# Tuning a minibinder against excinuclease Cho

The target was excinuclease Cho from Bacillales.

Target sequence: MIKIDTNSSVFLIEREDIEEGIKTLRKRSRIPVLSNGIYRLYDSEGVLLYIGKGKKVLNRVIEHMTGKSENTRRFYKQIERSEIHILPFYTERKIVDLEQYLIKIFNPKYNRLKWSDGAVLAGSKYFEI

Starting binder sequence: MTEHEAAMLVKRKVDAAGDRYYDAVDALGDGSGPEEKRIYDELEAEIERLYEEYQALLERIAQ

Modelled complex:
């Protein structure tokens, strides 16, 4: 199911939406072809697996959910739901900072910071986007 | 014209180019030949050029 919030530009993509057809998904969602954004990938139990960023966010999410991204290929079948946040007024510097902060705060199961055990410690008070 | 006004003007152009991209998706359907690819490539290139202009304006405003 795709949910669009015109004030927050938040989109929800489920594996079923991918399986129903990528062209149909693009057409119905009308997610911007190019805009800075953040995405969060979840499994069927709601466990946060991965946080990423991009300017072709829907393409990135499709690549992750279909096993075409090396960063997520090991676990792509676990990805059930994706949350896309479109942030058109963010500069690329700001998006990089936001992604790094969210990864440190939420410690997603499969992000790169997970490889440096203990690298994500308490200290930052940034909570929600 | 202010830098903010210039950024918003370019953003409207990005949005309009996005609309043309989705119009092409609707019109071309499942076509995947060289003509369809060329049309998509041209639209994507236009969107990328405008988006980079928009980002440059945002960077200037952020300073």
């Amino acid at each position: 199911m795709i949910k669009i919030d015109t004030n927050s530009s938040v989109f929800l993509i489920e594996r079923e939406d991918i399986e129903e057809g990528i062209k149909t998904l693009r057409k119905r969602s009308r997610i911007p072809v190019l805009s800075n954004g953040i995405y969060r990938l979840y499994d069927s139990e709601g466990v946060l697996l991965y946080i990423g960023k991009g300017k072709k966010v829907l393409n990135r999410v499709i690549e992750h959910m279909t096993g075409k991204s090396e960063n997520t290929r090991r676990f792509y079948k676990q990805i059930e739901r994706s949350e896309i946040h479109i942030l058109p007024f963010y500069t690329e510097r700001k998006i990089v900072d936001l992604e790094q902060y969210l990864i440190k705060i939420f410690n997603p199961k499969y992000n790169r910071l997970k490889w440096s055990d203990g690298a994500v410690l308490a200290g930052s008070k940034y909570f929600e986007i | 014209m202010t830098e903010h006004e210039a950024a918003m003007l370019v953003k409207r152009k990005v949005d309009a180019a996005g609309d043309r991209y989705y119009d092409a998706v609707d019109a071309l359907g499942d076509g995947s030949g060289p003509e369809e690819k060329r049309i998509y490539d041209e639209l994507e290139a236009e969107i990328e050029r405008l988006y980079e202009e928009y980002q440059a304006l945002l960077e200037r405003i952020a300073q």

All structures and binding effects described here were predicted by computation, and none was measured in an experiment.

## Round 1: Asp30Gly

Asp30, in the loop between the binder's two helices, grazed the target's Lys23. Replacing it with glycine was predicted to be harmful, and the variant could not be placed reliably on the target. Glycine may have loosened the loop or removed a useful attraction to the lysine.

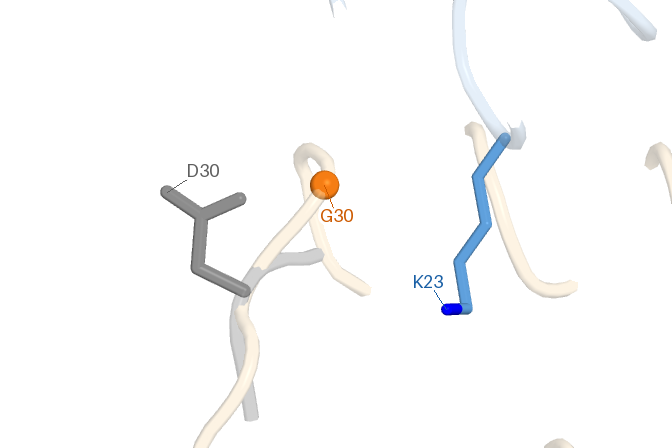
Asp30Gly, with the old side chain in gray, the new residue in orange and the target's Lys23 in blue. These views use one predicted model apiece and draw its polar contacts as dashes; the discussion ignores those that don't recur across predictions.

## Round 2: Tyr51Asn

Tyr51, on the binder's second helix, lay against target residues Leu34, Ser35 and Lys55 and hydrogen-bonded to Asn36, including its backbone. With asparagine there, computed binding went down and no dependable complex emerged. Asparagine can form hydrogen bonds, but it was probably too short to fill the ring's place.

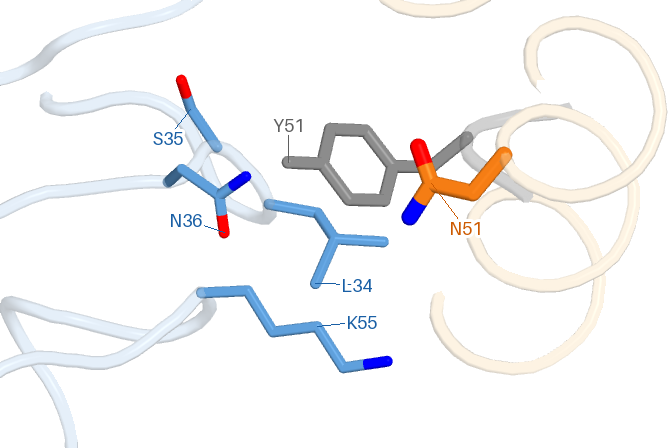
Tyr51Asn overlaid on the earlier pose, near target Leu34, Ser35, Asn36 and Lys55.

## Round 3: Tyr51Lys

The same binder tyrosine became a long, positively charged lysine. This was expected to hurt, and the binder's position became uncertain. Lysine has reach but no flat ring, and its charge may have been unwelcome beside the target's Lys55.

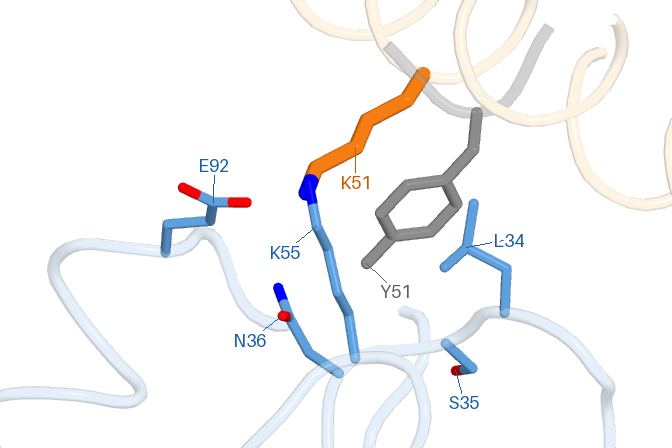
Tyr51Lys overlaid on the earlier pose, near target Leu34, Asn36, Lys55 and Glu92.

## Round 4: Gly29Tyr

Gly29, in the binder's loop, made only glancing contact with the target's Lys23. Tyrosine here lowered computed binding and left no clear arrangement on the target. The loop may have needed glycine's flexibility or lacked room for a ring.

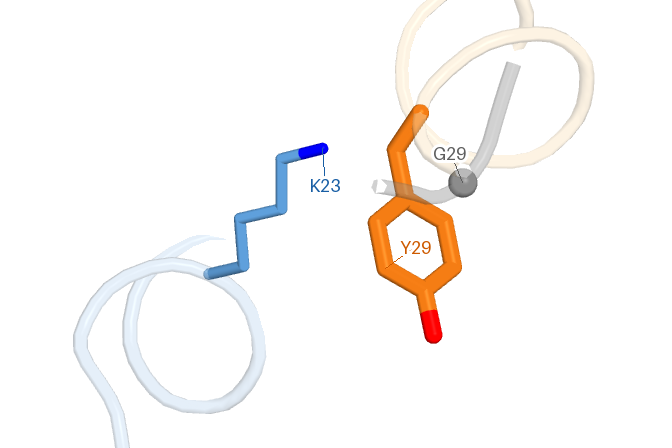
Gly29Tyr overlaid on the earlier pose, near target Lys23.

## Round 5: Tyr40Glu + Tyr51Lys

On the binder's second helix, Tyr40 had no consistent target partner, while Tyr51 rested on the target loop from Leu34 to Asn36. The pair was predicted to be harmful, with no trustworthy structure. Tyr51Lys had already fared poorly alone, so the role of Tyr40Glu remained unclear.

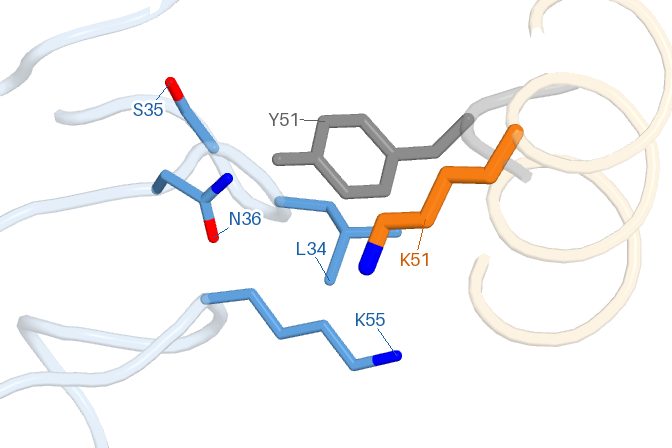
Tyr51Lys overlaid on the earlier pose, beside target Leu34, Ser35, Asn36 and Lys55.

## Round 6: Gln55Thr

Gln55, on the binder's second helix, hydrogen-bonded to the target's backbone at Tyr90 and Glu92. Computed binding fell with threonine, and the complex was poorly defined. A shorter, branched side chain probably could not reach that backbone, and threonine is also less comfortable in a helix.

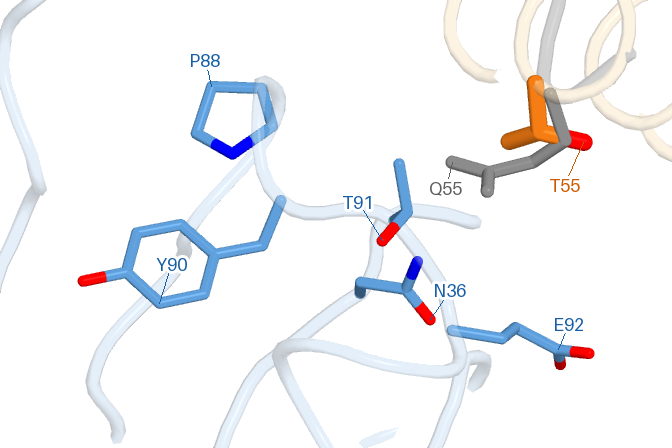
Gln55Thr with target Tyr90, Thr91 and Glu92.

## Round 7: Lys11Phe + Tyr51Leu

Lys11, on the binder's first helix, leaned on the target's Pro88 and Phe89, while binder Tyr51 hydrogen-bonded to target Asn36. Together, the hydrophobic replacements were expected to hurt, and their contacts could not be read with confidence. Leucine lacks tyrosine's hydroxyl, but either mutation could have been responsible.

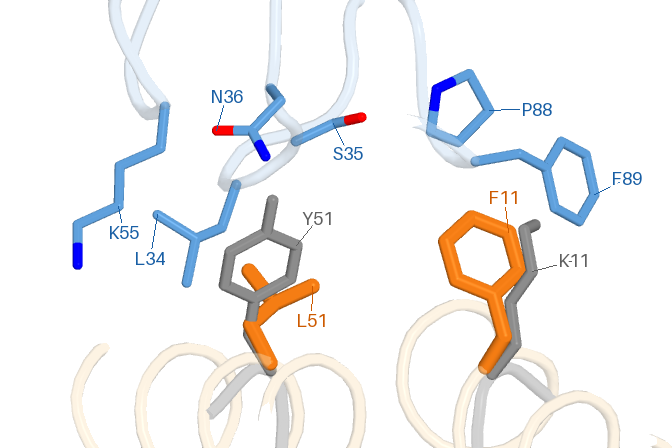
Lys11Phe + Tyr51Leu overlaid on the earlier pose, near target Leu34, Asn36, Pro88 and Phe89.

## Round 8: Gly29Trp

The binder's loop glycine, which brushed target Lys23, became tryptophan. The mutation was predicted to be harmful, so the starting design remained the running best. No reliable placement emerged, which suggested, as with tyrosine, that this position tolerated bulky rings poorly.

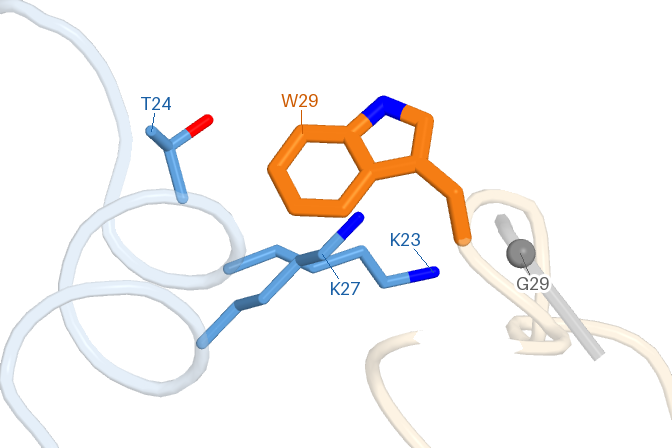
Gly29Trp with target Lys23, Thr24 and Lys27.

## Round 9: Tyr22His

Tyr22, on the binder's first helix, rested against the target's Arg30 and Val33 and hydrogen-bonded to its Ile31 backbone. With histidine, computed binding went up, and this variant became the running best.

His22 lay against target Lys27 instead. Binder Tyr21 gained a hydrogen bond to target Arg26, and binder Val25 and Asp30 met the target's Lys23 and Gly21, respectively. The salt bridge from binder Asp26 to target Arg30 was lost. The smaller ring may have let this end of the binder settle against the target's helix.

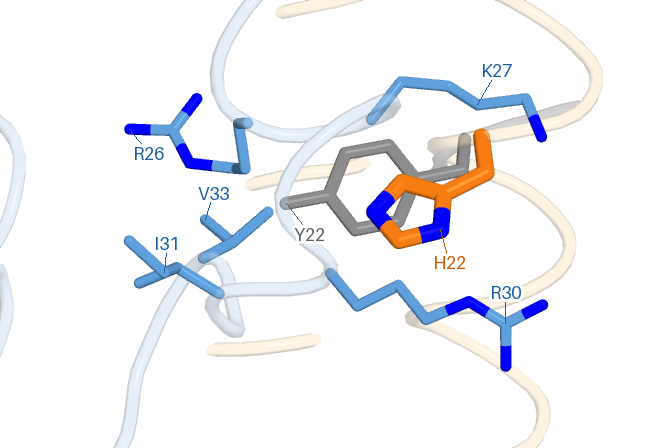
Tyr22His with target Arg26, Lys27, Arg30, Ile31 and Val33.

## Round 10: Gly31Trp + Leu58Gln

The binder's loop residue Gly31 skimmed target Lys23, and Leu58, on its second helix, pressed against target Phe89. Computed binding dropped sharply relative to the running best, leaving no clear complex. A crowded loop, a lost hydrophobic contact or both could have been the cause.

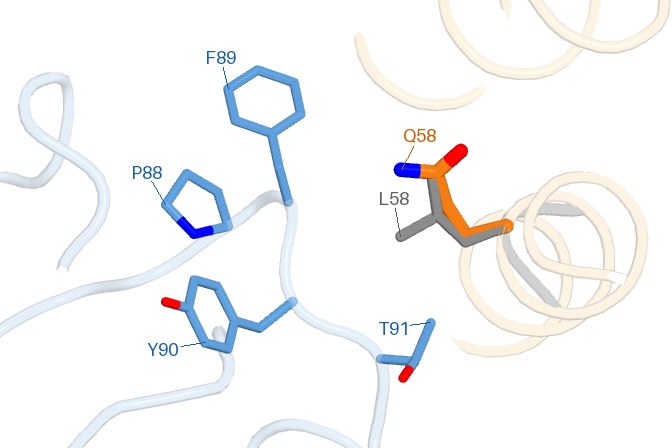
Leu58Gln overlaid on the earlier pose, near target Pro88, Phe89, Tyr90 and Thr91.

## Round 11: Glu44Tyr + Tyr51Gln

Along the binder's second helix, Glu44 only just reached target Val33, while Tyr51 engaged the target's Leu34, Ser35, Asn36 and Lys55. The combination was expected to hurt badly, and its placement was uncertain. A new ring two turns away apparently could not replace the one removed, though neither mutation was tested alone.

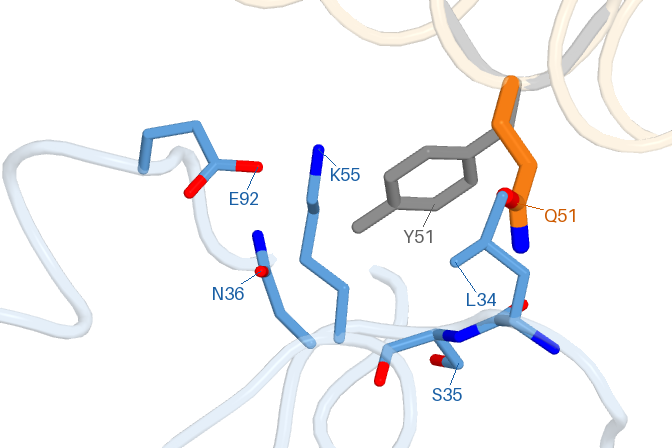
Tyr51Gln overlaid on the earlier pose, near target Leu34, Asn36, Lys55 and Glu92.

## Round 12: Tyr54Trp

Tyr54, on the binder's second helix, hydrogen-bonded to the backbone of target Pro88. Tryptophan was predicted to be harmless but offered no clear gain, and it was not kept.

Trp54 preserved that bond and added contact with target Phe89, while binder His22 reached target Arg30. Hydrogen bonds from binder Tyr21 to target Arg26 and from binder Asp30 to target Thr24 disappeared, perhaps cancelling the gains.

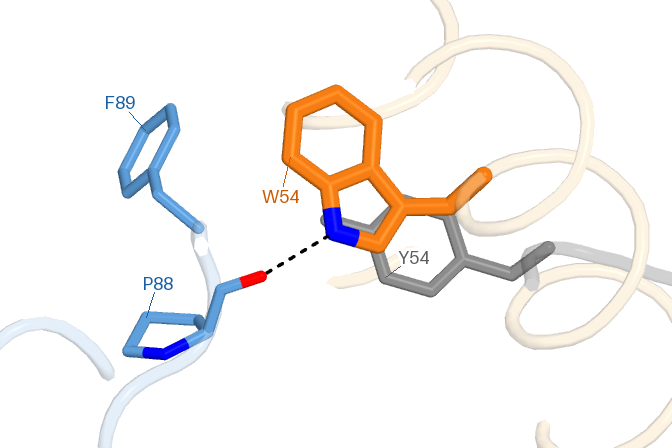
Tyr54Trp with target Pro88 and Phe89.

## Round 13: Tyr51Lys + Gln55His

These neighbours on the binder's second helix both made hydrogen bonds, Tyr51 to target Asn36 and Gln55 to the backbone of target Tyr90. Changing them together was predicted to be very harmful and gave no dependable structure. That agreed with the earlier single mutations at both sites, although histidine's own effect was not isolated.

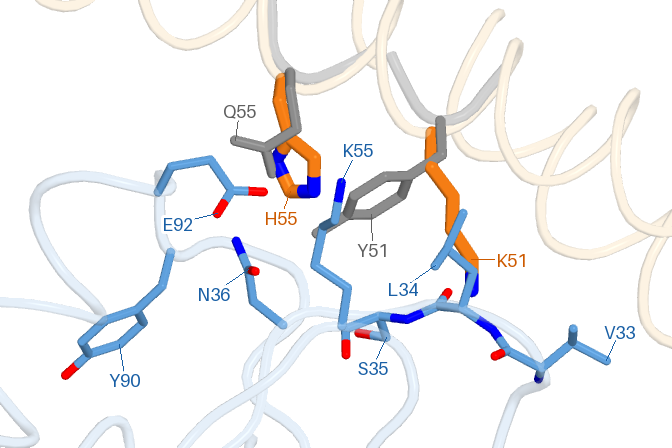
Tyr51Lys + Gln55His overlaid on the earlier pose, near target Leu34, Asn36, Lys55, Tyr90 and Glu92.

## Round 14: Val14Leu + Tyr54Leu

Val14, on the binder's first helix, had no lasting target contact, while Tyr54 on the second bonded to the backbone of target Pro88. Computed binding rose substantially, and both leucines joined His22 in the running best.

Leu14 only grazed target Leu34, as Leu54 did target Pro88. Binder Tyr51 gained a hydrogen bond to target Glu92, while binder Asp30 lost its contacts with target Gly21 and Lys23. These changes did not readily explain so large a gain. The leucines may have improved the fit between the binder's helices, but neither could be credited alone.

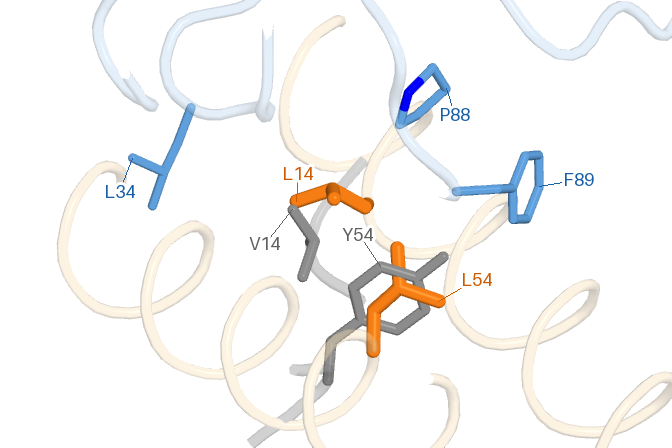
Val14Leu + Tyr54Leu with target Leu34, Pro88 and Phe89.

## Round 15: His22Asp

His22, on the binder's first helix, sat against target Lys27. Aspartate was expected to help greatly, and it was carried into the running best.

Asp22 kept that contact and formed a salt bridge with target Arg26. Binder Asp30 regained target Gly21 and hydrogen-bonded to the target's backbone at Ile22 and Lys23, while binder Tyr51 lost touch with target Ser35. A compact negative side chain probably suited this target helix, where Lys23, Arg26 and Lys27 form a positive patch.

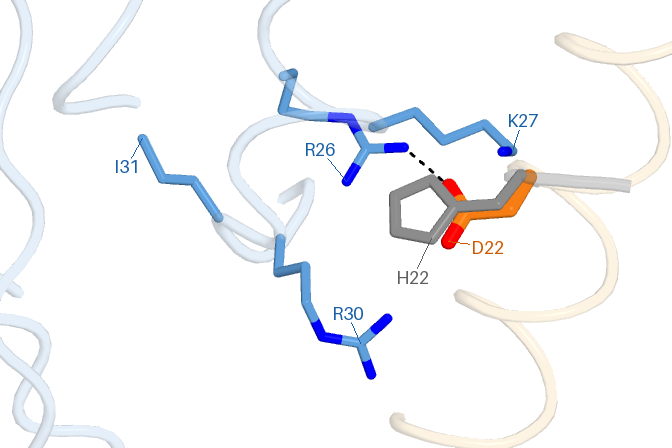
His22Asp with target Arg26, Lys27, Arg30 and Ile31.

## Round 16: Leu58Ala

Leu58, near the end of the binder's second helix, lay against target Phe89. Trimming it to alanine sent computed binding steeply down.

Ala58 scarcely reached the target's Phe89 and Thr91. Binder Leu54 settled onto target Pro88 and Phe89, and binder Tyr51 recovered target Ser35, but the distant Asp30 lost the contacts it had just gained. Leucine's hydrophobic bulk probably helped seat the whole binder.

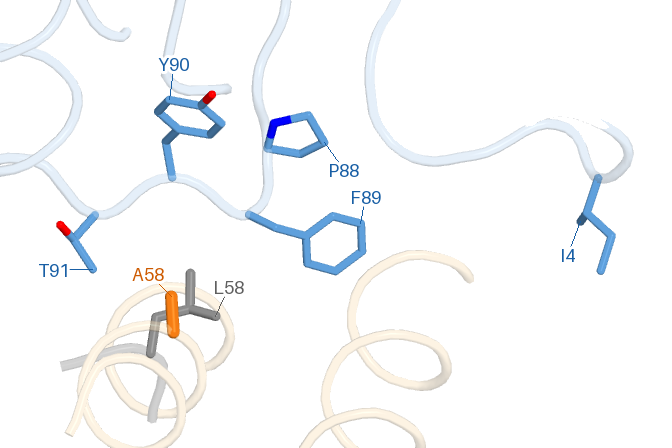
Leu58Ala with target Ile4, Pro88, Phe89, Tyr90 and Thr91.

## Round 17: Asp22Gln + Asp26Gln

On the binder's first helix, Asp22 formed a salt bridge with target Arg26, and Asp26 formed one with target Lys27. The glutamines were predicted to be very harmful, and the binder could not be positioned reliably. Glutamine is polar but neutral, so lost charge pairing was a likely cause, though each position's share was unknown.

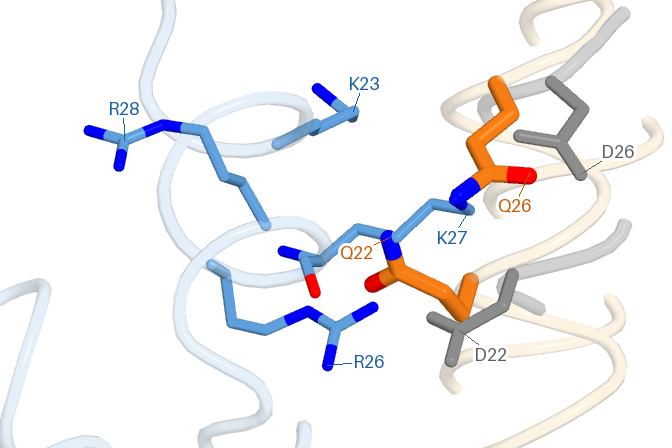
Asp22Gln + Asp26Gln overlaid on the earlier pose, near target Lys23, Arg26, Lys27 and Arg28.

## Round 18: Tyr40Glu + Tyr51Leu

On the binder's second helix, Tyr40 now rested against target Lys23. Tyr51 contacted the target's Leu34 and Lys55 and hydrogen-bonded to its Asn36 and Glu92. Computed binding fell far below the running best, with no well-defined complex. Losing Tyr51's ring and hydroxyl was a plausible reason, but Tyr40Glu may have contributed.

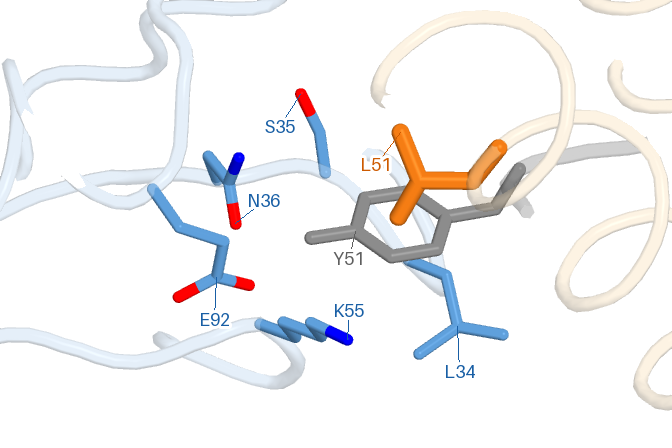
Tyr51Leu with target Leu34, Ser35, Asn36, Lys55 and Glu92.

## The best design overall

The variant from round 15 ranked highest, with predicted binding far better than the start. It differed from the starting sequence by Val14Leu + Tyr22Asp + Tyr54Leu.

Final binder sequence: MTEHEAAMLVKRKLDAAGDRYDDAVDALGDGSGPEEKRIYDELEAEIERLYEELQALLERIAQ

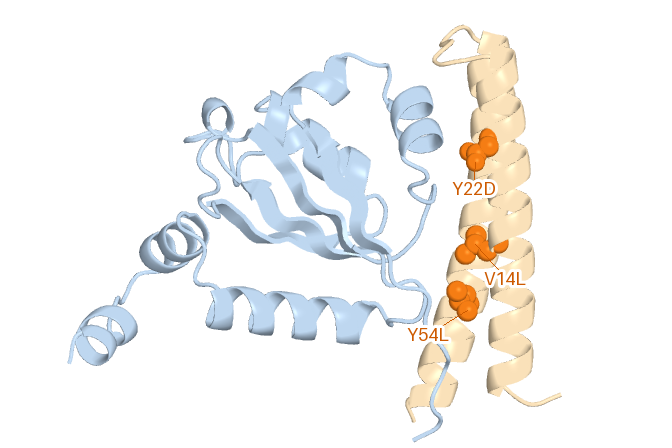
The final complex, with the target in pale blue, the binder in pale orange and the side chains that differ from the start as orange spheres.

## What this target wants from a binder

The predictions favored negative charge facing the target's Lys23, Arg26 and Lys27. Binder Asp22 and Asp26 supplied salt bridges, while Asp30 hydrogen-bonded to the start of that target helix. At binder position 22, aspartate ranked above histidine, and histidine above tyrosine.

In the middle of the interface, they favored tyrosine at binder position 51, combining a broad ring against target Leu34 and Lys55 with hydrogen bonds to Asn36 and Glu92. Every variant that replaced it fared worse. Nearby, binder Ile47 covered the target's Val33 and Leu34, and binder Glu48 and Glu52 paired with target Lys55.

Along the target's Pro88 to Glu92 stretch, the predictions favored a sizeable hydrophobic side chain at binder position 58 and a glutamine at 55 to reach the backbone. The binder's Met8 and Lys11 also lay against target Phe89. Leucines at binder positions 14 and 54 were favored as a pair, despite little direct target contact.

The changes to avoid, by these predictions, were placing bulky rings at the binder's Gly29, reducing Asp30 to glycine, neutralizing Asp22 and Asp26 together, shortening Gln55 or Leu58, and giving up Tyr51.